Engineer: The target is a Rap1a immunity protein domain-containing protein from Alphaproteobacteria: MMKRLFFFALLFLSLPKQDVFAFEDRRTVELMLVGCRFQAQRPAPVRDAEWSQSFECRDALRTIVADGRRQPKFLSSCVPDSVTEHEIARAVVQILERNPERFKERFDIRATTALHEAWPCP

The starting design is a 91-residue minibinder: MDPNDILDELIAQAKSALSELVKSGKLDLDDVTDRVDDIEDEANKAVIEELVASVVPKVRERTGSKDPEFLETLAKMIVGAALRDLRAEQQ

Backbone model:
Amino acid sequence: MMKRLFFFALLFLSLPKQDVFAFEDRRTVELMLVGCRFQAQRPAPVRDAEWSQSFECRDALRTIVADGRRQPKFLSSCVPDSVTEHEIARAVVQILERNPERFKERFDIRATTALHEAWPCP
Amino acid sequence: MDPNDILDELIAQAKSALSELVKSGKLDLDDVTDRVDDIEDEANKAVIEELVASVVPKVRERTGSKDPEFLETLAKMIVGAALRDLRAEQQ
Repeated sequence: MMKRLFFFALLFLSLPKQDVFAFEDRRTVELMLVGCRFQAQRPAPVRDAEWSQSFECRDALRTIVADGRRQPKFLSSCVPDSVTEHEIARAVVQILERNPERFKERFDIRATTALHEAWPCP
Repeated sequence: MDPNDILDELIAQAKSALSELVKSGKLDLDDVTDRVDDIEDEANKAVIEELVASVVPKVRERTGSKDPEFLETLAKMIVGAALRDLRAEQQ
């Protein structure tokens, strides 16, 4: 019995690490939703602050979308190429605004879950 | 024109300029970050700052803004996005 427990411990030490994309952006849902609401509009607004905030959202979402197929199955997203960046932002805003109690949480994690809900991989 | 289309045009122009700088050896892409303000290498920083300065008047023309802080911020974001796009092509 003791020898078999040691064999199990050695096997666990040799298990391959699963690749998970690290979430490195600390910006909150509340912070990013300001720009994402502008990005969701069509046509997008043209005032200076709205341009910068909208671009910040587009840029963040481009990264999250690009990584979507590499995420584990419970987080993976498969956004079709025909979906516009305005439509992506709209879906993310609509889903995230359902849960205002989570607005202090990290945007990269919550947006990843929103993309999984909207466009799950088969 | 949609602001996203304007941004994409300016990003493509900045990417073309960056590609020429890399090919000519004036910029080492491995030593620059996507956040232009975080670039630490003095030679690369000087090259990127010159590029940002050249983008500012194009942003002014396309946006119609006279706010220098906005124009510089957006120009830096455009160059940062172009750096990311160029880096992605080299994988």

How does it sit?

Analyst: All structures and outcomes here are computed from models of the complex, not measured. The binder covers two aromatic target residues, W51 and F55, using P3, I6, L7 and I11 in helix 1, T63 in helix 2, and F70, L74 and M77 in helix 3. Around them, binder D8 forms salt bridges with target R58 and R62, and binder R84 pairs with target D59. Binder D2 and N4 hydrogen-bond to target H86, and binder S65 to target D48.

Engineer: What does R84H do in helix 3?

Analyst: It comes out far behind in the prediction. The mutant cannot be placed reliably on the target. Histidine is shorter than arginine and mostly uncharged, so it probably cannot maintain the salt bridge with target D59.

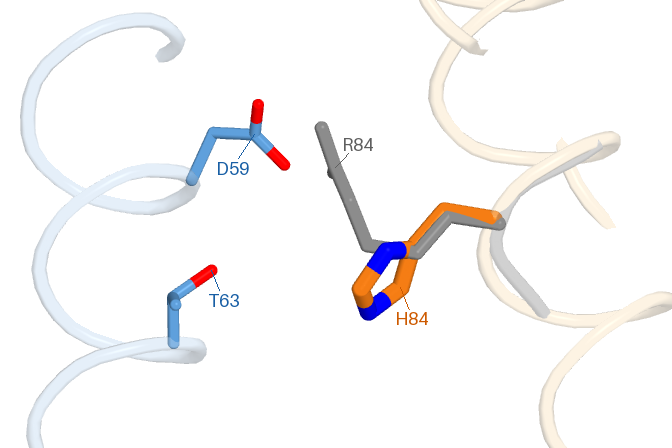
R84H laid onto the earlier pose near target D59 and T63, with the old side chain gray, the new one orange and target residues blue. Each close-up shows one of several predicted models, with close polar atoms joined by dashes; only those that persist from model to model count as bonds in the text.

Engineer: And S65T, in a loop?

Analyst: The predicted effect is negative. Serine hydrogen-bonds to target D48, while the mutant's placement is uncertain. Threonine keeps a hydroxyl, but its extra methyl may disturb the loop's geometry.

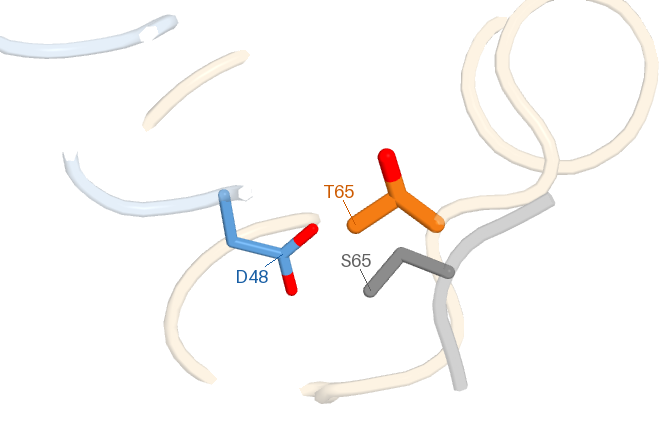
S65T laid onto the earlier pose beside target D48.

Engineer: What about D8F in helix 1?

Analyst: It falls far behind in the prediction, and no dependable complex emerges. Phenylalanine cannot replace aspartate's salt bridges with target R58 and R62, which likely explains the loss.

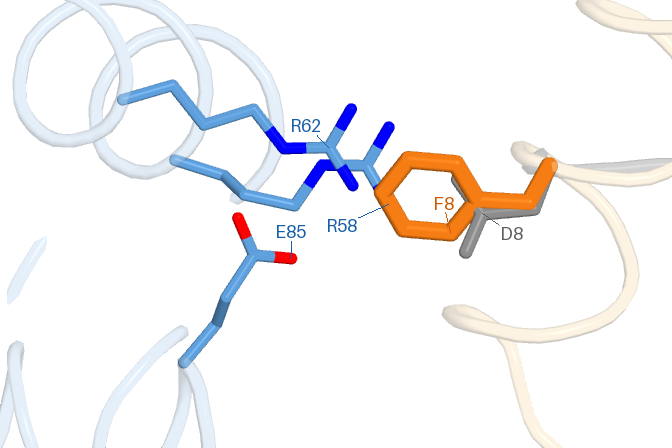
D8F laid onto the earlier pose near target R58, R62 and E85.

Engineer: How does P3Y fare, at the start of that helix?

Analyst: It comes out ahead in the prediction and becomes the current lead. Proline rests against target A44 and W51. Tyrosine keeps both, reaches target P45 and H86, and hydrogen-bonds to target Q39 and S54. A large ring with a polar tip seems to suit this partly polar site.

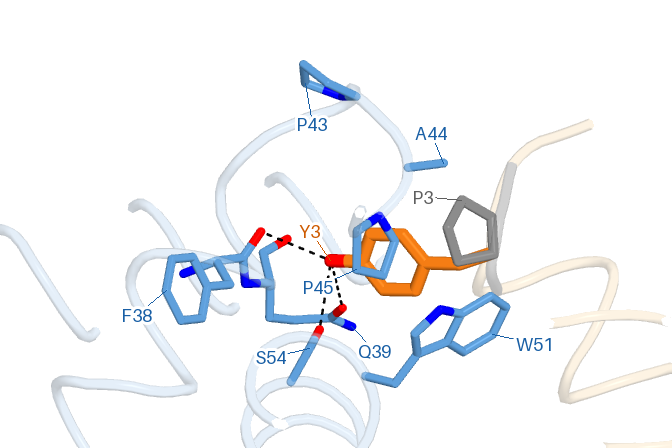
P3Y among target Q39, A44, P45, W51 and S54.

Engineer: And I11Q, further along?

Analyst: The predicted effect is strongly positive, so it joins P3Y in the current lead. Isoleucine lies against target F55, whereas glutamine hydrogen-bonds to target R58. The position borders both aromatic and charged surface, and an amide apparently serves it better.

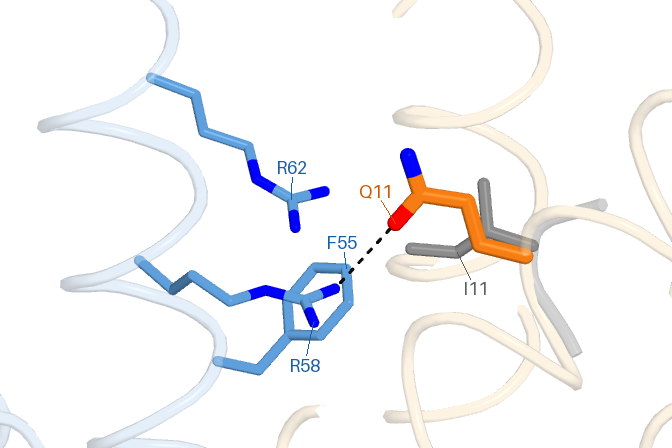
I11Q with target F55, R58 and R62.

Engineer: What does T63I do in helix 2?

Analyst: It comes out behind in the prediction and is set aside. Both side chains touch target W51, and binder Y3 even picks up a hydrogen bond to target S54, so the contacts don't explain the decline.

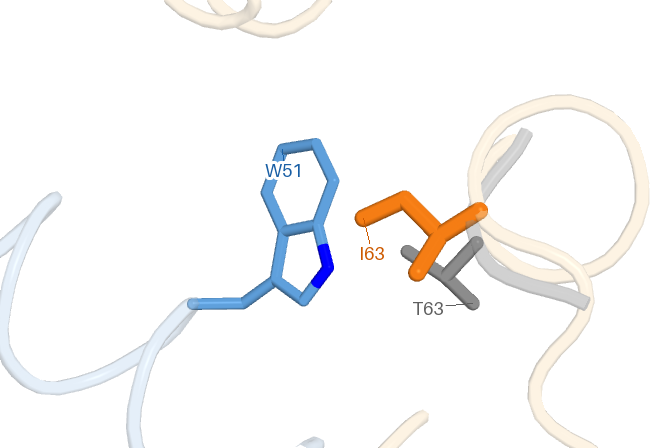
T63I beside target W51, with the old binder laid onto the new pose.

Engineer: How about F70Y in helix 3?

Analyst: The predicted effect is strongly negative. Phenylalanine contacts target D48 and W51, but tyrosine retains only D48. Accommodating the hydroxyl may pull the ring off the tryptophan.

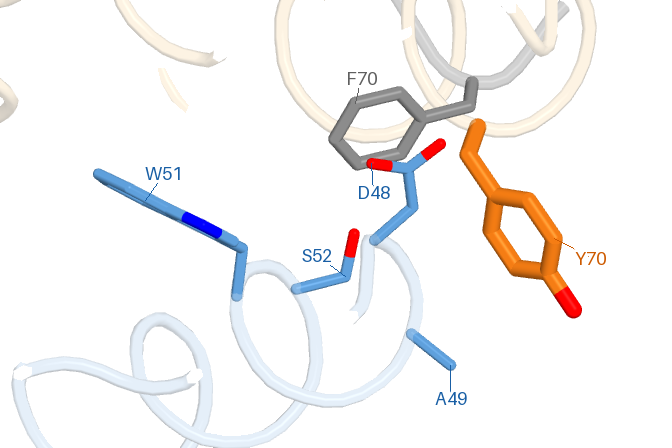
F70Y with target D48, A49, W51 and S52.

Engineer: And the loop replacement R35M?

Analyst: The prediction puts it far behind. Although binder R35 is near target R27 in the starting design, it has no persistent target contact in the current lead, and neither does methionine. The interface offers no explanation.

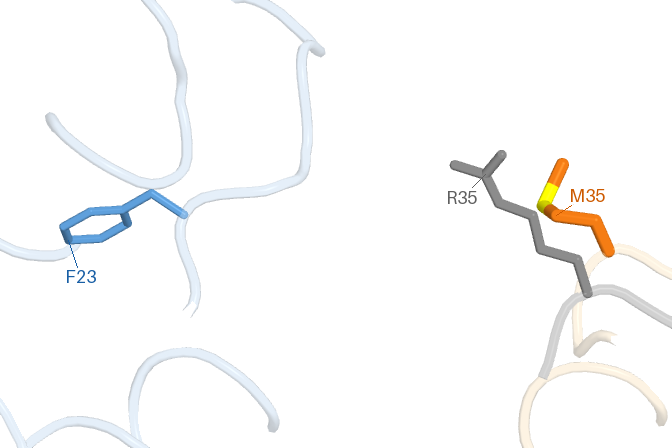
R35M with target F23.

Engineer: What happens with M77A?

Analyst: This mutant lands far behind in the prediction. Methionine spans target F55 and E56, while alanine reaches only F55. The long side chain probably fills space that a methyl leaves empty.

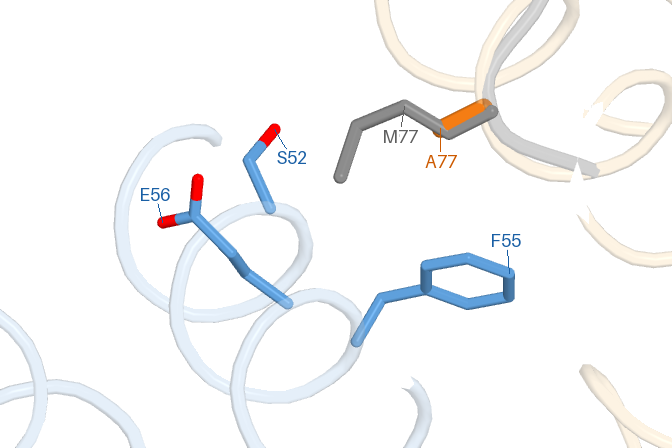
M77A facing target S52, F55 and E56.

Engineer: And L74I, one turn away?

Analyst: It has a large negative predicted effect. Leucine contacts target F55, whereas isoleucine meets target S52 instead, and binder Y3 loses packing against target Q39 and P43. The two side chains are equal in size, so branching nearer the backbone may be what spoils the fit.

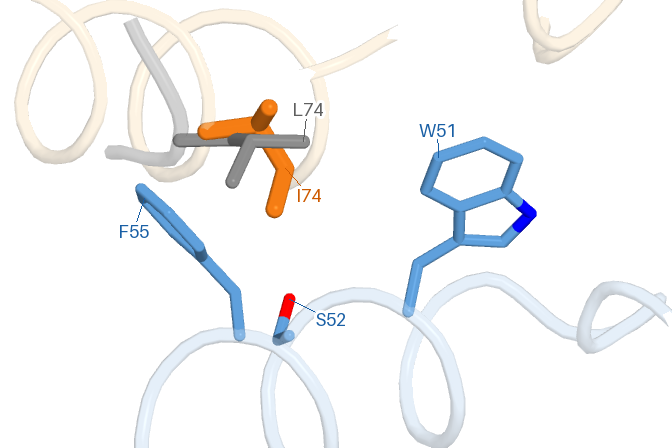
L74I near target W51, S52 and F55.

Engineer: What about R62W in the binder's helix 2?

Analyst: It comes out far behind in the prediction. Either residue only grazes target W51. Binder Y3 loses packing against target Q39, but that hardly accounts for so large a drop.

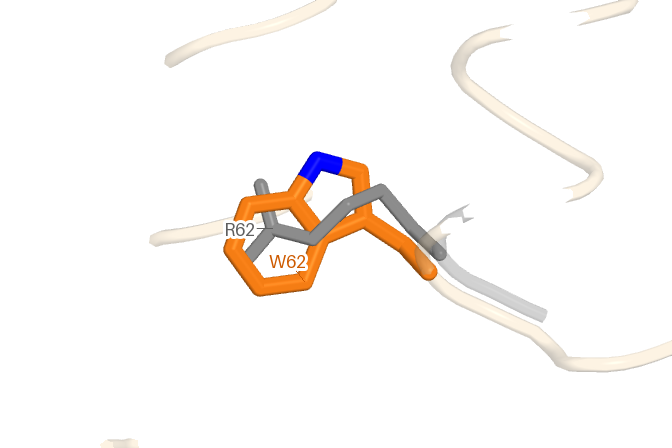
Binder R62W, with no target residue close enough to draw.

Engineer: What do L7F and T63I do together?

Analyst: The predicted effect is strongly positive, and both enter the current lead. Binder F7 contacts target W51, F55 and R58, as leucine does, and binder I63 stays against target W51. Binder Y3 gains hydrogen bonds to target S54 and the Q41 backbone, while binder N4 loses one to target R58. Since T63I alone is unfavorable, L7F appears to drive the gain, perhaps by filling the space between the aromatic rings more fully. Whether it needs I63 is unknown.

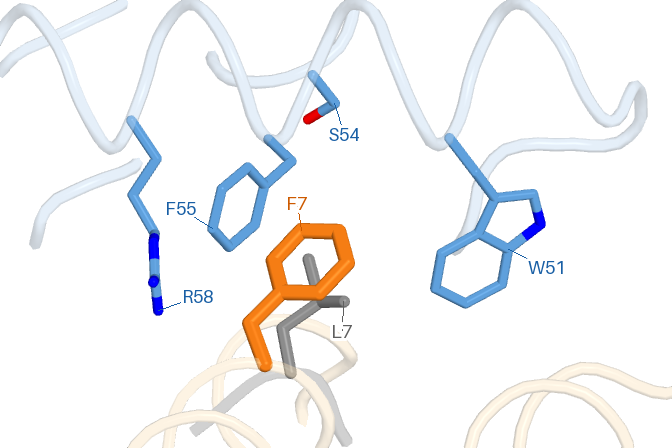
L7F among target W51, S54, F55 and R58.

Engineer: And F70D with A81G?

Analyst: The pair falls far behind in the prediction, with no trustworthy placement. In the current lead, binder F70 contacts target D48 and W51, and binder A81 touches target F55. Aspartate could repel D48 and glycine could loosen helix 3, but their contributions can't be separated.

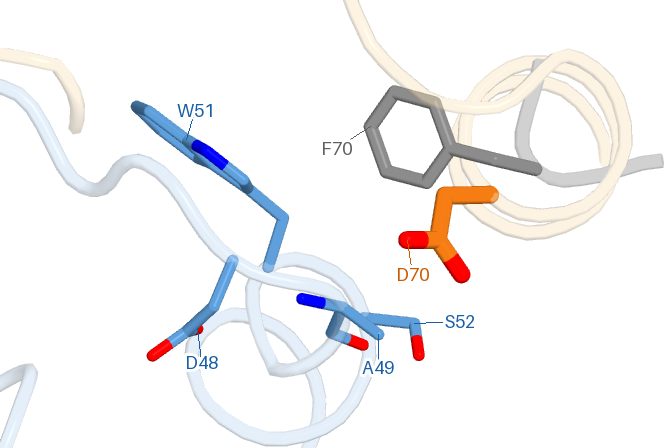
F70D with target D48, A49, W51 and S52.

Engineer: How about Y3S with F70R?

Analyst: Their predicted effect is strongly negative. Serine keeps only target W51 from tyrosine's broad network. Arginine sits against target D48 and A49, giving up phenylalanine's contact with W51. Losing either ring could be responsible.

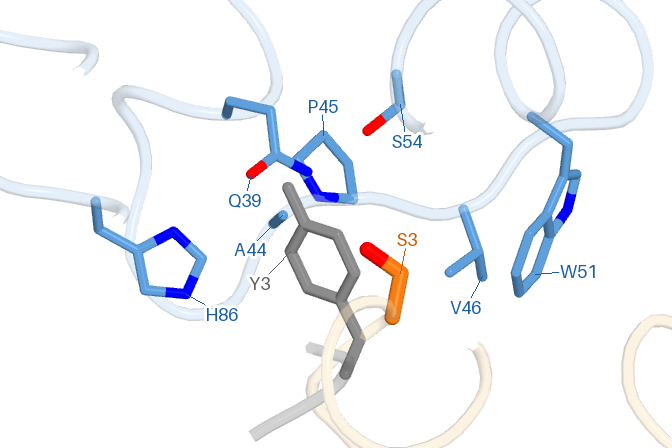
Y3S near target Q39, P45, W51, S54 and H86.

Engineer: What about L74Y with M77Y?

Analyst: This mutant comes out far behind in the prediction, and its position on the target is unresolved. The original residues both touch target F55, with methionine also reaching S52 and E56. Two bulky rings may crowd that surface, though neither can be blamed individually.

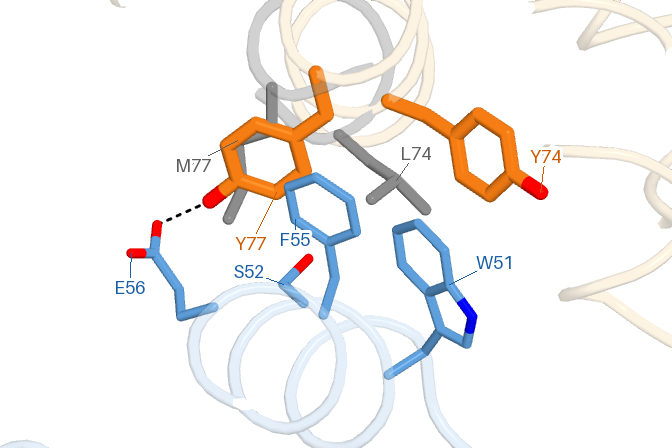
L74Y and M77Y with target W51, S52, F55 and E56.

Engineer: What does F7N do?

Analyst: The predicted effect is large and negative. Asparagine hydrogen-bonds to target W51 and still touches F55, but loses R58, while binder D2 loses a salt bridge with target R42. The new hydrogen bond seems a poor trade for a broad nonpolar face.

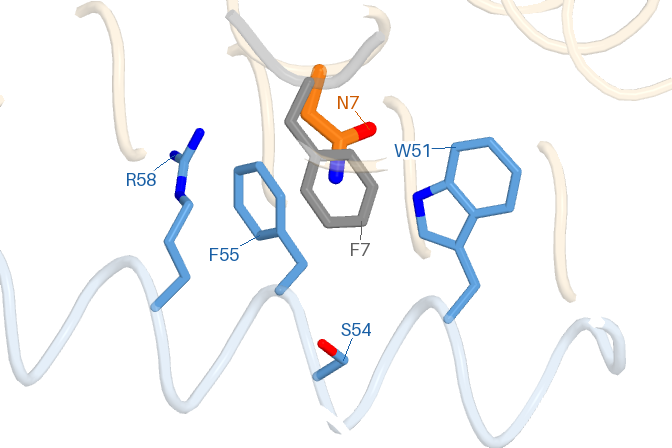
F7N among target W51, S54, F55 and R58.

Engineer: And Q90A, near the binder's C-terminus?

Analyst: It comes out about level in the prediction, so the current lead stays. Neither residue has a lasting contact with the target, which fits a neutral result.

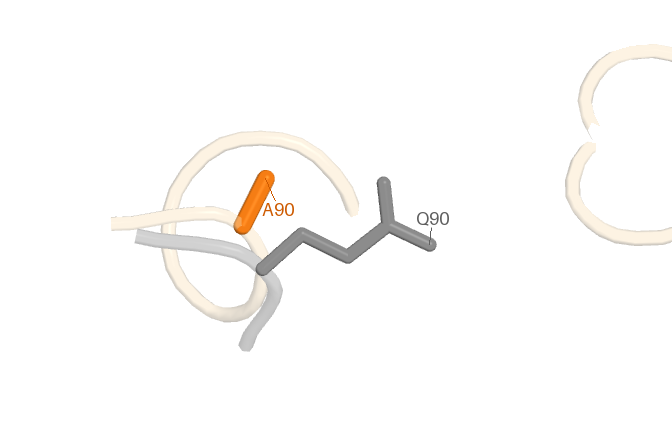
Q90A, with no target residue close enough to draw.

Engineer: How does F70Y fare now that F7 and I63 are present?

Analyst: Again the prediction puts it far behind. The binder shifts, and tyrosine holds no steady contact where phenylalanine meets target D48 and W51. Binder Y3 also loses hydrogen bonds to target Q39, Q41 and S54. The added hydroxyl appears poorly tolerated in both backgrounds.

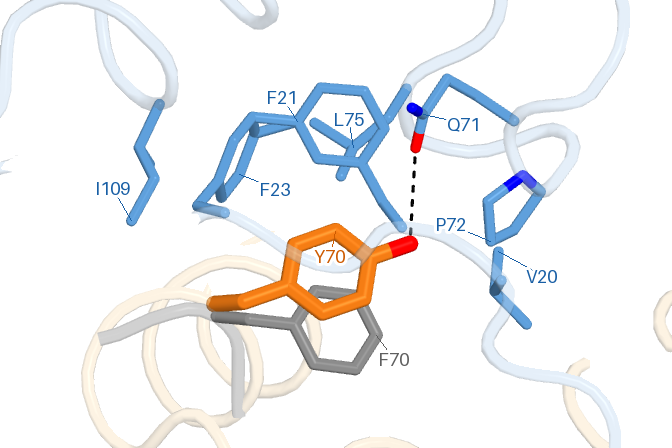
F70Y with target F21, F23, P72 and L75, the old binder laid onto the new pose.

Engineer: And F7E with M77L?

Analyst: The predicted effect is strongly negative. The binder adopts a different pose, with both positions leaving the patch around target F55. Glutamate meets target P72, K73 and F74, and leucine meets target F74 and L75. A charge may be unwelcome in the aromatic patch, but neither replacement is isolated.

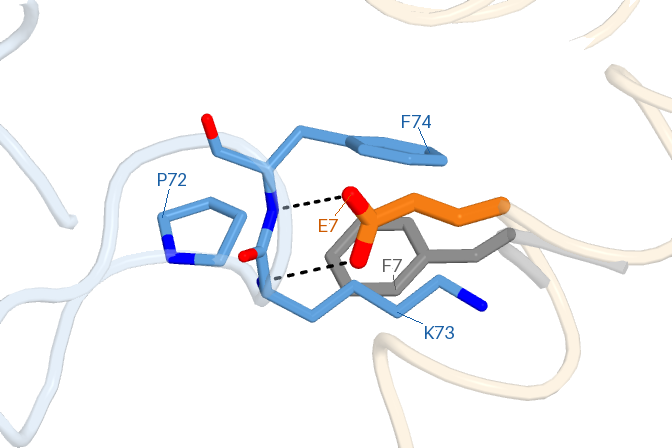
F7E near target P72, K73 and F74, the old binder laid onto the new pose.

Engineer: Which design is best overall?

Analyst: The one carrying P3Y, L7F, I11Q and T63I, which has a confidently modelled interface and comes out far ahead of the start in the prediction: MDYNDIFDELQAQAKSALSELVKSGKLDLDDVTDRVDDIEDEANKAVIEELVASVVPKVRERIGSKDPEFLETLAKMIVGAALRDLRAEQQ

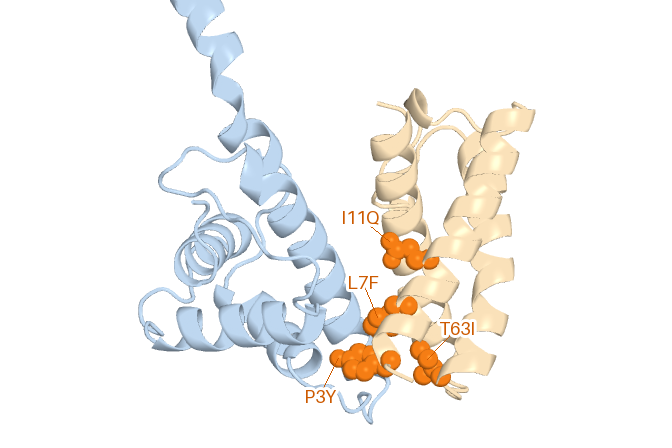
The final complex, with the target pale blue, the binder pale orange and side chains that differ from the start as orange spheres.

Engineer: So what does this target want from a binder?

Analyst: The predictions favor well-fitted nonpolar cover over target W51 and F55: phenylalanine at binder positions 7 and 70, leucine at 74 and methionine at 77. Isoleucine at 63 is supported only alongside F7.

Around that core, they favor tyrosine at binder position 3, combining packing with hydrogen bonds, and glutamine at 11, facing target R58. They also favor keeping binder D8 opposite target R58 and R62, binder R84 opposite target D59, and binder S65 beside target D48.

They argue against breaking those salt bridges, shrinking the core side chains or making them polar. Even an extra hydroxyl at binder position 70 or a shifted branch at 74 is costly. Binder R35 and R62 also seem worth keeping, although their contacts don't show why.